# Side-chain swaps in a nanobody against a bacterial YdhG-like protein

The target was a bacterial YdhG-like domain-containing protein: MEIEEFIESFDGNQREVIQIIHNLMIEIPGIDPKIRFKVPFYYRKTWVCYMNPIKGNAVELCFVRAKELDYSKKYLTFGKRVQVGGIMMTKPDKIDLPLIGLIVEEALALDESTPYTFKKKR

The starting nanobody, numbered sequentially along its chain, was: QVQLVESGGGLVRPGGSLRLSCAASGSGDYILYMGWYRQAPGKQRELVARIFVVGLTEYADSVKGRFTISRDNAKNAVYLQMNSLKPEDTAVYYCNAGVVSYKRDSYWGQGTQVTVSS

Folding the sequences together gives this model.
Amino acid sequence: MEIEEFIESFDGNQREVIQIIHNLMIEIPGIDPKIRFKVPFYYRKTWVCYMNPIKGNAVELCFVRAKELDYSKKYLTFGKRVQVGGIMMTKPDKIDLPLIGLIVEEALALDESTPYTFKKKR
Amino acid sequence: QVQLVESGGGLVRPGGSLRLSCAASGSGDYILYMGWYRQAPGKQRELVARIFVVGLTEYADSVKGRFTISRDNAKNAVYLQMNSLKPEDTAVYYCNAGVVSYKRDSYWGQGTQVTVSS
């Protein structure tokens, strides 16, 4: 499944949110988008984040190493997850792009600084 | 909508330096990157340098080590420090900004002439 086919499988707010976040990520140098576990993952040196469509009309942008984001983790929701934290988006015109940009910047810095300390998840 | 205003072009001898500036103004669009392209007579417009909001930079191979791009987030401005200028750097330099939206839109400045000549 290609990313474009994934996006086209949604309508309304979810489709627009997914498209906006995808457009942000693919403009970043070295980002490699892949469908993994049936959702869009974004890699640079290793995995950085993914989008998780939520039943009912939302999309969560999830950061795979959120526990290690010393500055940004306070903006992320972990729930029952230990290492993964996310930020929920519902309306495309209400996406906090400045905040998402800051979180992505920290996640990319972490990815660059510790590429050999990849921590496997189950 | 974003408007881009360039400054800092001019005439300089080989080996000299110039600093280009570009200020962005206008709409509430989120600017993802800013940078410069250049176009010499009879040639295609080419990327020179750009800087992303996430801190990453890109440079054309022909300018690496000589040009440095930087950004002032408070002013929505980008700067290109051009050192060790060569005659082949002669071109019109265009500021460019990309924004994040449902469509992948970009904006261009009017261009500023850089001439490197004896």
């Amino acid at each position: 499944m290609e990313i474009e086919e994934f996006i086209e499988s949604f309508d309304g707010n979810q489709r627009e949110v997914i498209q906006i976040i995808h457009n942000l990520m693919i403009e970043i140098p070295g980002i490699d988008p892949k469908i993994r576990f049936k959702v869009p993952f974004y890699y640079r040196k290793t995995w950085v984040c993914y989008m998780n469509p939520i039943k009912g009309n939302a999309v969560e942008l999830c950061f795979v190493r959120a526990k290690e984001l010393d500055y940004s983790k306070k903006y992320l929701t972990f729930g029952k997850r230990v290492q993964v934290g996310g930020i929920m988006m519902t309306k495309p015109d209400k996406i906090d792009l400045p905040l998402i940009g800051l979180i992505v910047e920290e996640a990319l810095a972490l990815d660059e600084s510790t590429p050999y300390t990849f921590k496997k998840k189950r | 909508q974003v408007q881009l205003v360039e400054s800092g072009g001019g005439l300089v001898r080989p080996g000299g330096s110039l600093r280009l500036s570009c200020a962005a103004s206008g709409s509430g669009d989120y600017i993802l990157y800013m940078g410069w392209y250049r176009q010499a007579p009879g040639k295609q417009r080419e990327l020179v340098a750009r800087i992303f909001v996430v801190g990453l930079t890109e440079y054309a191979d022909s300018v690496k080590g000589r040009f440095t791009i930087s950004r002032d987030n408070a002013k929505n401005a980008v700067y290109l420090q051009m050192n060790s200028l060569k005659p082949e750097d002669t071109a019109v330099y265009y500021c460019n900004a990309g924004v994040v939206s449902y469509k992948r839109d970009s904006y261009w400045g009017q261009g500023t002439q850089v001439t490197v000549s004896s």

All complexes were modelled and all binding outcomes predicted from them, with nothing measured.

1. Swapping in Val54Gly and Val100Ile together was predicted to leave the nanobody a far weaker binder. In the starting design, Val54 in CDR2 lay against target Ile28, Glu105 and Leu108, and Val100 in CDR3 against target Leu24 and Leu97. Glycine took away one nonpolar side chain while isoleucine enlarged the other, and the variant could not be placed reliably on the target. Neither swap could be blamed alone, and the starting design remained the running best.

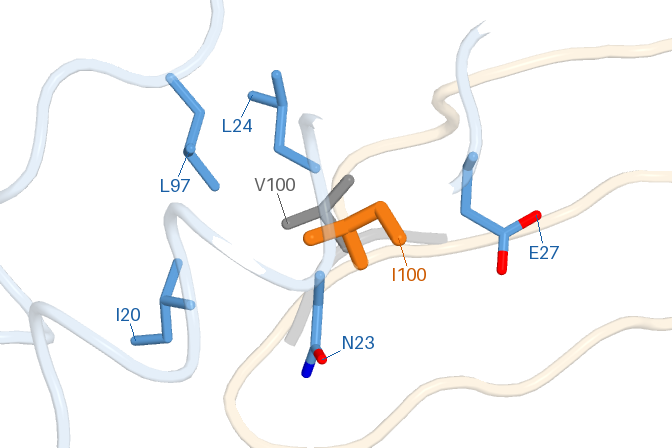
Val100Ile is shown by target Ile20, Leu24 and Leu97, with the old side chain gray, the new one orange and the target's residues blue. Here and below, any dashes link polar atoms that lie close in one sampled model; a bond that most other predictions lack is treated as absent in the text.

2. Val54Ile likely made the nanobody a looser binder than the running best, according to the prediction, and was dropped. Isoleucine still met target Ile28 and Glu105 but lost Leu108. An extra carbon pays only when there is room for it, and I would infer that here the larger branched side chain sat less well against the target helix.

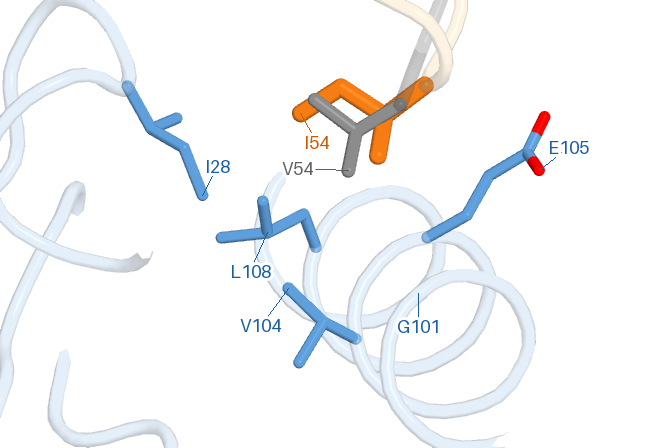
Val54Ile is shown with target Ile28, Glu105 and Leu108.

3. The Leu32Tyr swap in CDR1 decreased the predicted affinity and was not kept. Leucine had rested on target Leu24 and Glu27, and tyrosine touched the same residues. The ring and hydroxyl thus found no new partner, although the contacts alone did not explain why the design did worse.

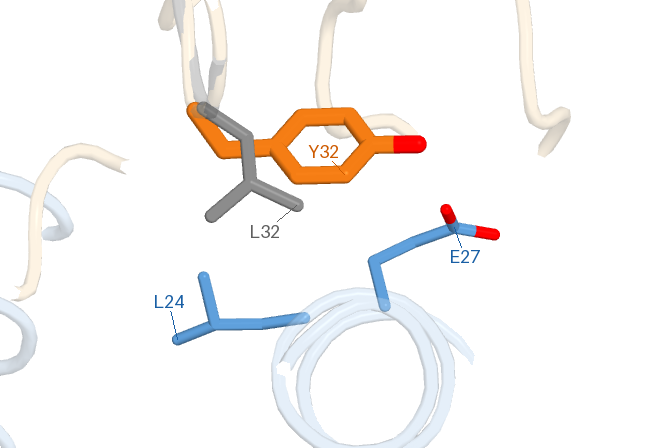
Leu32Tyr is shown beside target Leu24 and Glu27.

4. Our model estimated that Tyr30Leu, also in CDR1, greatly diminished binding. The tyrosine had lain on target Leu97 and Pro98, and with leucine there was no dependable binding arrangement. Aromatic rings often stack well against proline, so this patch may have needed a flat face that a branched aliphatic side chain could not offer. Tyr30 stayed.

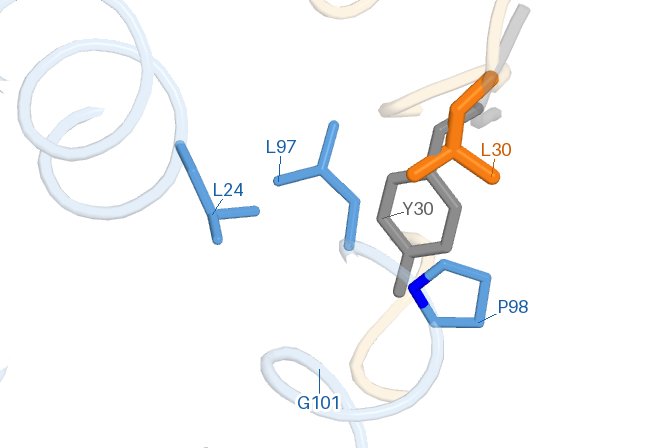
Tyr30Leu is shown near target Leu24, Leu97 and Pro98.

5. Swapping in Arg104Gln in CDR3 left a much weaker binder in the prediction. The arginine had run along target Asn23 and Ile26 and formed a salt bridge with target Glu27. Glutamine is shorter and neutral, so it can hydrogen-bond but cannot pair charges. Loss of the bridge was a plausible cause, though the new complex was too uncertain to inspect, and the arginine was retained.

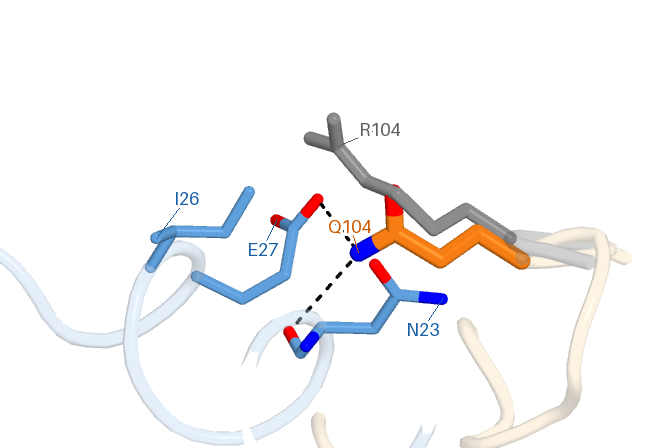
Arg104Gln is shown with target Asn23, Ile26 and Glu27.

6. Tyr30Gly was expected to make the nanobody far looser than the running best. Glycine left no side chain to cover target Leu97 and Pro98, and again no convincing complex emerged. Added loop flexibility may have contributed, but since leucine had also fared badly, the missing ring was the simpler explanation. The starting design still stood.

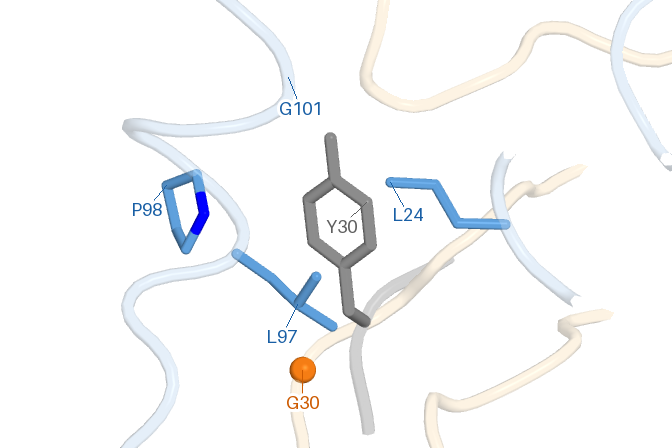
Tyr30Gly is shown near target Leu24, Leu97 and Pro98.

7. The Ser101Ala swap in CDR3 did not appreciably alter the computed affinity and was not adopted. Binder residue 101 hydrogen-bonded to target Asn23 through its backbone, which alanine did just as serine had. Nearby, binder Arg104 added close contact with target Glu27, to no clear benefit. The serine hydroxyl appeared dispensable.

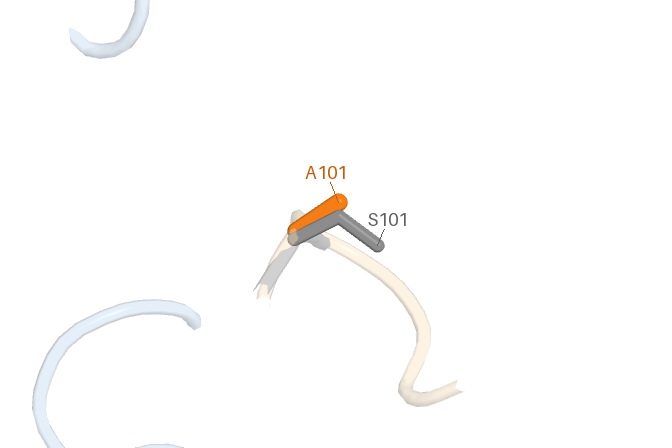
Ser101Ala is shown with no target residue near enough to be drawn.

8. Our model estimated that Ser101Gly boosted binding, and this design became the running best. The backbone bond to target Asn23 persisted, and binder Arg104 settled against target Glu27. Alanine had produced the same contacts, so they did not account for the gain. Glycine can adopt backbone angles that other residues find costly, which may have let CDR3 lie more comfortably along the helix.

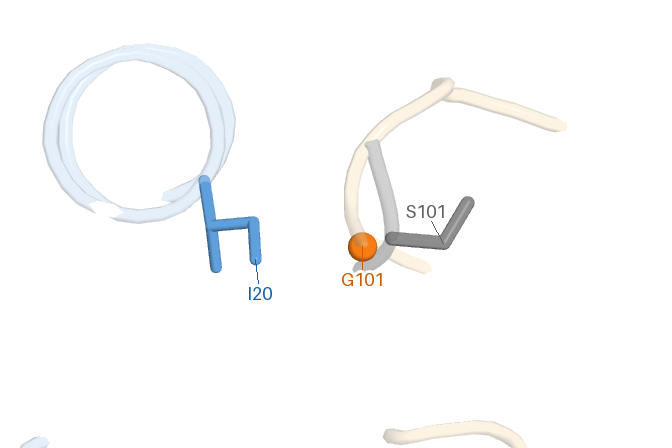
Ser101Gly is shown beside target Ile20.

9. Swapping in Leu32Ala and Gly101Val was predicted to give a far weaker binder, and both were discarded. In the running best, binder Leu32 touched target Glu27 and binder Gly101 held the backbone bond to target Asn23, whereas the variant had no trustworthy placement. Alanine trimmed a contacting side chain and valine restricted a flexible backbone position. Either or both could have done the damage.

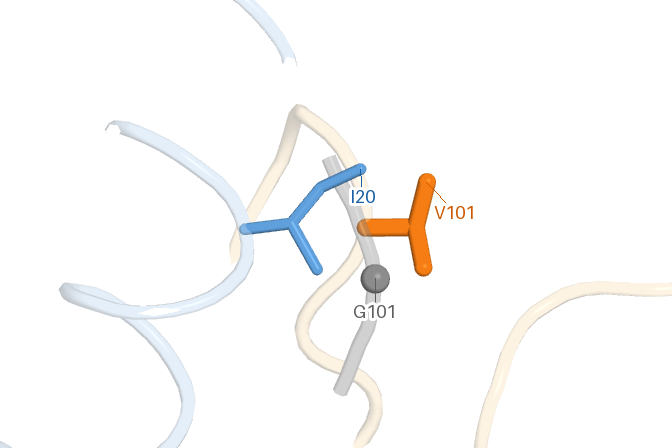
Gly101Val is shown beside target Ile20.

10. Phe52Ala in CDR2 made the modelled nanobody a much looser binder than the running best. The phenyl ring had covered Pro29 in a target loop, and without it the binder found no well-defined position. A methyl group offers little of that surface, so this looked like another place where a ring against proline mattered. Phe52 was kept.

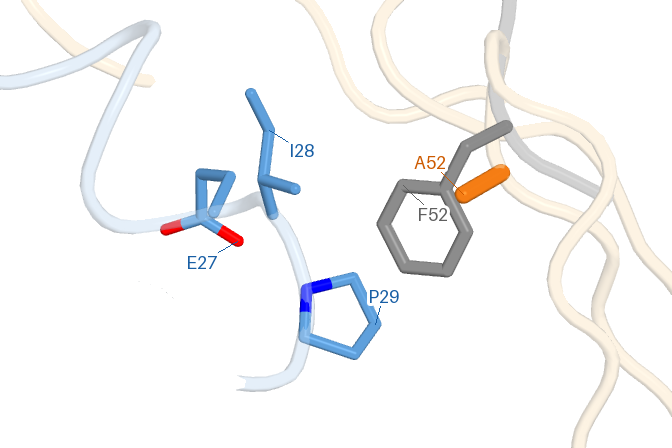
Phe52Ala is shown with target Glu27, Ile28 and Pro29.

11. The combined Leu32Trp and Phe52Ala swaps sharply decreased the predicted affinity, leaving the running best unchanged. Binder Leu32 had touched target Glu27 and binder Phe52 target Pro29, but the new complex was too doubtful for its contacts to be read. Phe52Ala had been very damaging alone, so the design said little about tryptophan except that it did not rescue that loss.

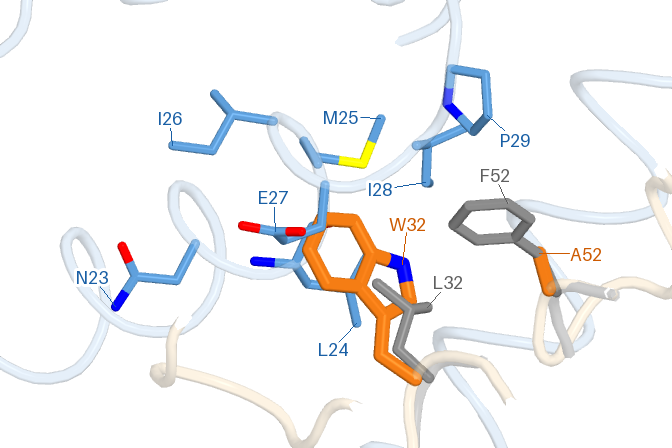
Leu32Trp and Phe52Ala are shown laid onto the earlier design's pose, along target residues Asn23 to Pro29.

12. Our model estimated that Val53Tyr in CDR2 diminished binding, so the running best stood. Valine had only grazed target Glu105, while tyrosine reached target Leu24, Ile28 and Gly101 and hydrogen-bonded to the Leu24 backbone. Binder Tyr30 also gained target Leu24, and binder Phe52 gained target Glu27. Against that, binder Leu56 left target Arg44, and binder Arg104 lost its close packing with target Glu27. Fitting the ring between the helices may have cost more than it returned, though the contacts did not settle this.

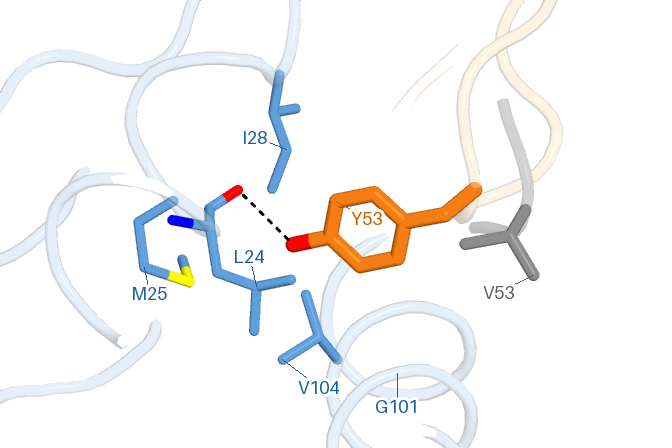
Val53Tyr is shown among target Leu24, Ile28 and Gly101.

13. Swapping in Leu32Trp and Val54Gly was predicted to leave a stronger binder, which became the running best. Where leucine had touched only target Glu27, tryptophan spanned target Leu24, Glu27, Ile28, Gly101 and Glu105 and hydrogen-bonded to the Leu24 backbone. An indole suits such a site, having a broad nonpolar face and an NH to donate. Binder residue 54 gave up its packing against target Ile28, Val104, Glu105 and Leu108 for a backbone hydrogen bond to Glu105. Target Glu27 also gained contact with binder Tyr33, plus a salt bridge and a hydrogen bond to its backbone from binder Arg50. Binder Leu56 and Arg104 lost their packing on target Arg44 and Glu27, respectively. I suspect that removing the valine made room for the indole, but the credit belonged to the pair.

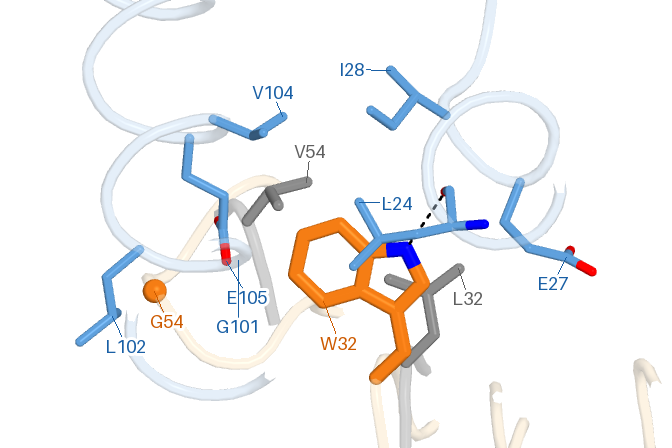
Leu32Trp and Val54Gly are shown with target Leu24, Glu27, Ile28, Gly101 and Glu105.

14. Val53Tyr, made on this new running best, gave a tighter binder in the prediction and was carried forward. Residue 53 lost its backbone hydrogen bond to target Glu105, but the ring now lay on target Pro98 and Leu102, and binder Phe52 picked up target Ile28. In design 12 the same swap had hurt, with the tyrosine pointing into the site that binder Trp32 now filled. The changed neighbors had probably steered it onto a more suitable patch.

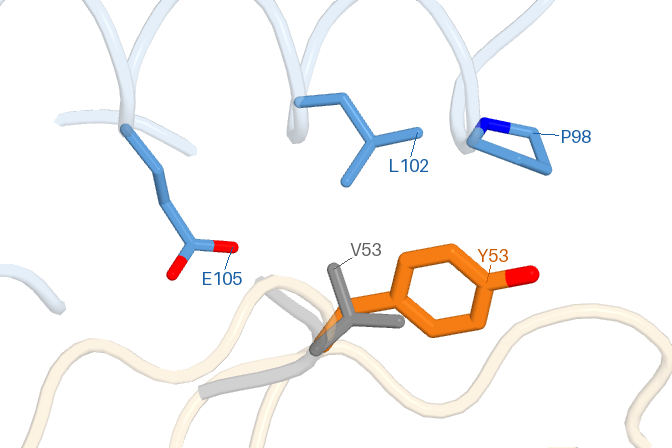
Val53Tyr is shown with target Pro98, Leu102 and Glu105.

15. The Trp32Leu reversion decreased the computed affinity. Leucine kept target Leu24 and Glu27 but lost the hydrogen bond and no longer reached target Ile28, Gly101 or Glu105. Binder Arg104 regained its packing against target Glu27, which did not make up the difference. This design isolated a contribution from tryptophan in this setting, most likely its reach from one helix to the other, and Trp32 stayed.

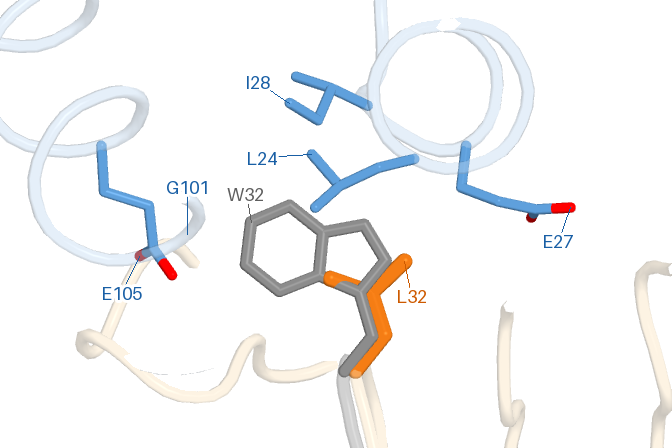
Trp32Leu is shown with target Leu24, Glu27, Ile28, Gly101 and Glu105.

16. Our model estimated that Gly101Asp left binding about the same, and the running best kept its glycine. The backbone bond to target Asn23 survived, while binder Val100 traded target Asn23 for target Ile20 and Leu97. Tolerance of a charged side chain fitted a position that worked mainly through its backbone. It also suggested that glycine's flexibility was not essential, at least in this design.

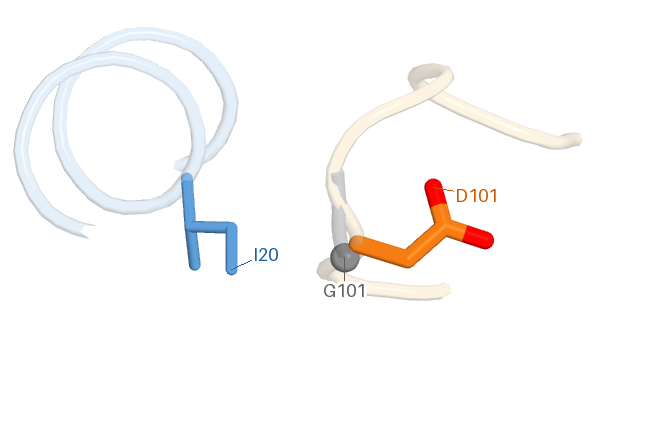
Gly101Asp is shown beside target Ile20.

17. Swapping in Tyr33Pro in CDR1 was predicted to leave a far weaker binder and was rejected. Tyrosine had leaned on target Glu27, which proline scarcely reached. Proline also removes the backbone NH and restricts the chain, here directly beside binder Trp32. So large a loss may therefore have reflected a disturbed backbone as well as the missing ring.

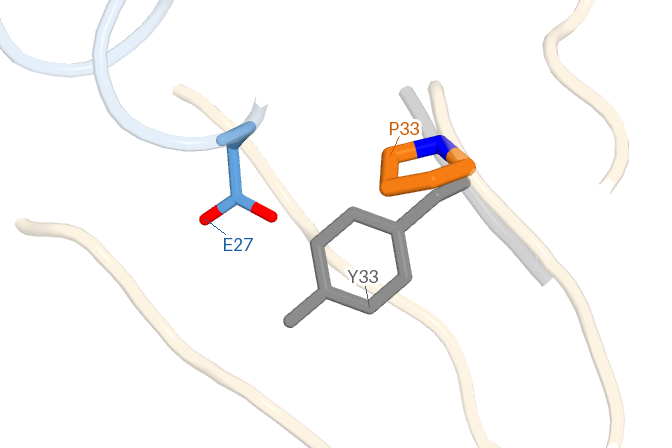
Tyr33Pro is shown next to target Glu27.

18. Tyr30Phe was expected to make the nanobody a tighter binder, and this design took over as the running best. Phenylalanine sat on target Leu97 and Pro98 as tyrosine had, and binder Tyr53 gained a backbone hydrogen bond to target Glu105. Taken with the leucine and glycine results, this suggested that the nonpolar patch needed the ring and had no use for the hydroxyl. Whether the gain came from shedding that polar group or from the adjustment in CDR2 was unclear.

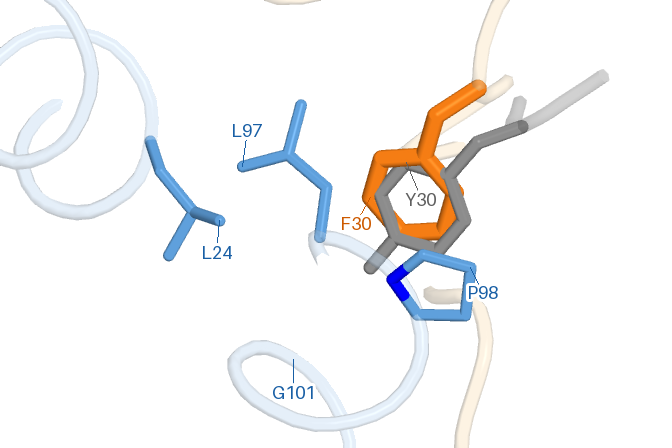
Tyr30Phe is shown near target Leu24, Leu97 and Pro98.

19. The Tyr53Phe and Arg104Trp swaps together greatly decreased the predicted affinity, and neither was kept. Phenylalanine preserved the contacts with target Pro98 and Leu102 and the backbone bond to target Glu105. Tryptophan touched target Glu27 but lost arginine's salt bridge to it, along with the contacts to target Asn23 and Ile26. That pattern and the earlier Arg104Gln result pointed to the arginine, although a cost from Tyr53Phe could not be excluded.

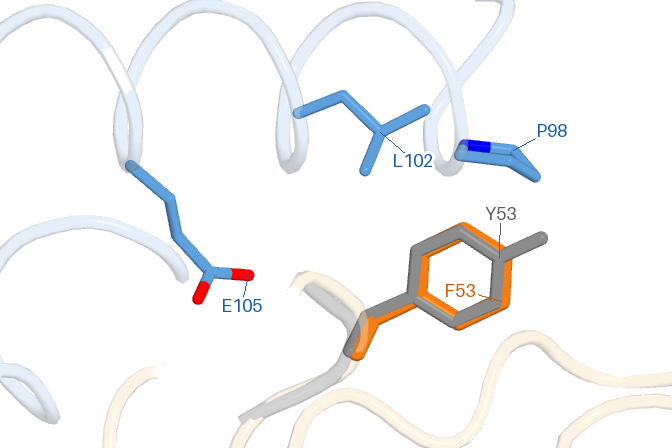
Tyr53Phe is shown with target Pro98, Leu102 and Glu105.

The best design overall was design 18, carrying Tyr30Phe, Leu32Trp, Val53Tyr, Val54Gly and Ser101Gly. It was predicted to bind far better than the start, and its interface was modelled with confidence. Its sequence was: QVQLVESGGGLVRPGGSLRLSCAASGSGDFIWYMGWYRQAPGKQRELVARIFYGGLTEYADSVKGRFTISRDNAKNAVYLQMNSLKPEDTAVYYCNAGVVGYKRDSYWGQGTQVTVSS

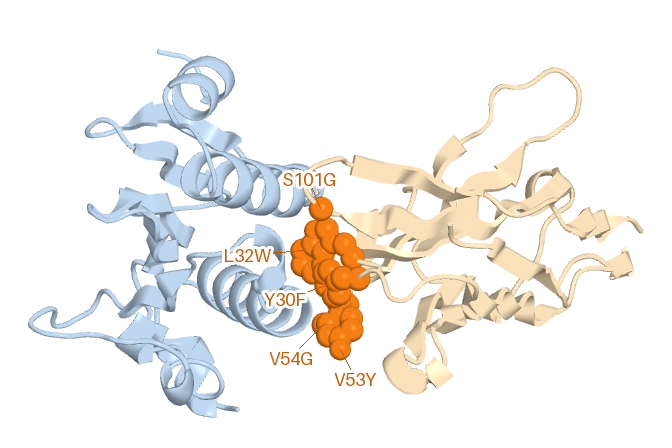
The whole final complex is shown with the target pale blue, the binder pale orange and the side chains that differ from the start as orange spheres.

Against this target, the predictions favored aromatic side chains over the nonpolar parts of two helices and an adjoining loop. Binder position 30 did best with phenylalanine on target Leu97 and Pro98, and position 52 with its ring left on target Pro29. Tryptophan at 32, introduced with glycine at 54, bridged the helices and bonded to the backbone of target Leu24. Tyrosine at 53 helped only once that pair was present, when it lay on target Pro98 and Leu102, so these positions are best chosen together.

The favored polar contacts centered on target Glu27, Glu105 and Asn23. Glu27 took salt bridges from binder Arg50 and Arg104, with binder Tyr33 alongside. Glu105 was held by the binder's backbone from 53 to 56, and Asn23 by its backbone at 101 and 102. At binder position 101, glycine outdid serine, and aspartate later did about as well as glycine.

The predictions argued against removing the rings at binder positions 30 and 52, replacing Arg104 or putting proline at 33. They also disfavored bulk that reached no new partner, as with tyrosine at 32 or isoleucine at 54. What they rewarded was aromatic coverage that left the salt bridges to target Glu27 and the backbone bonds to target Asn23 in place.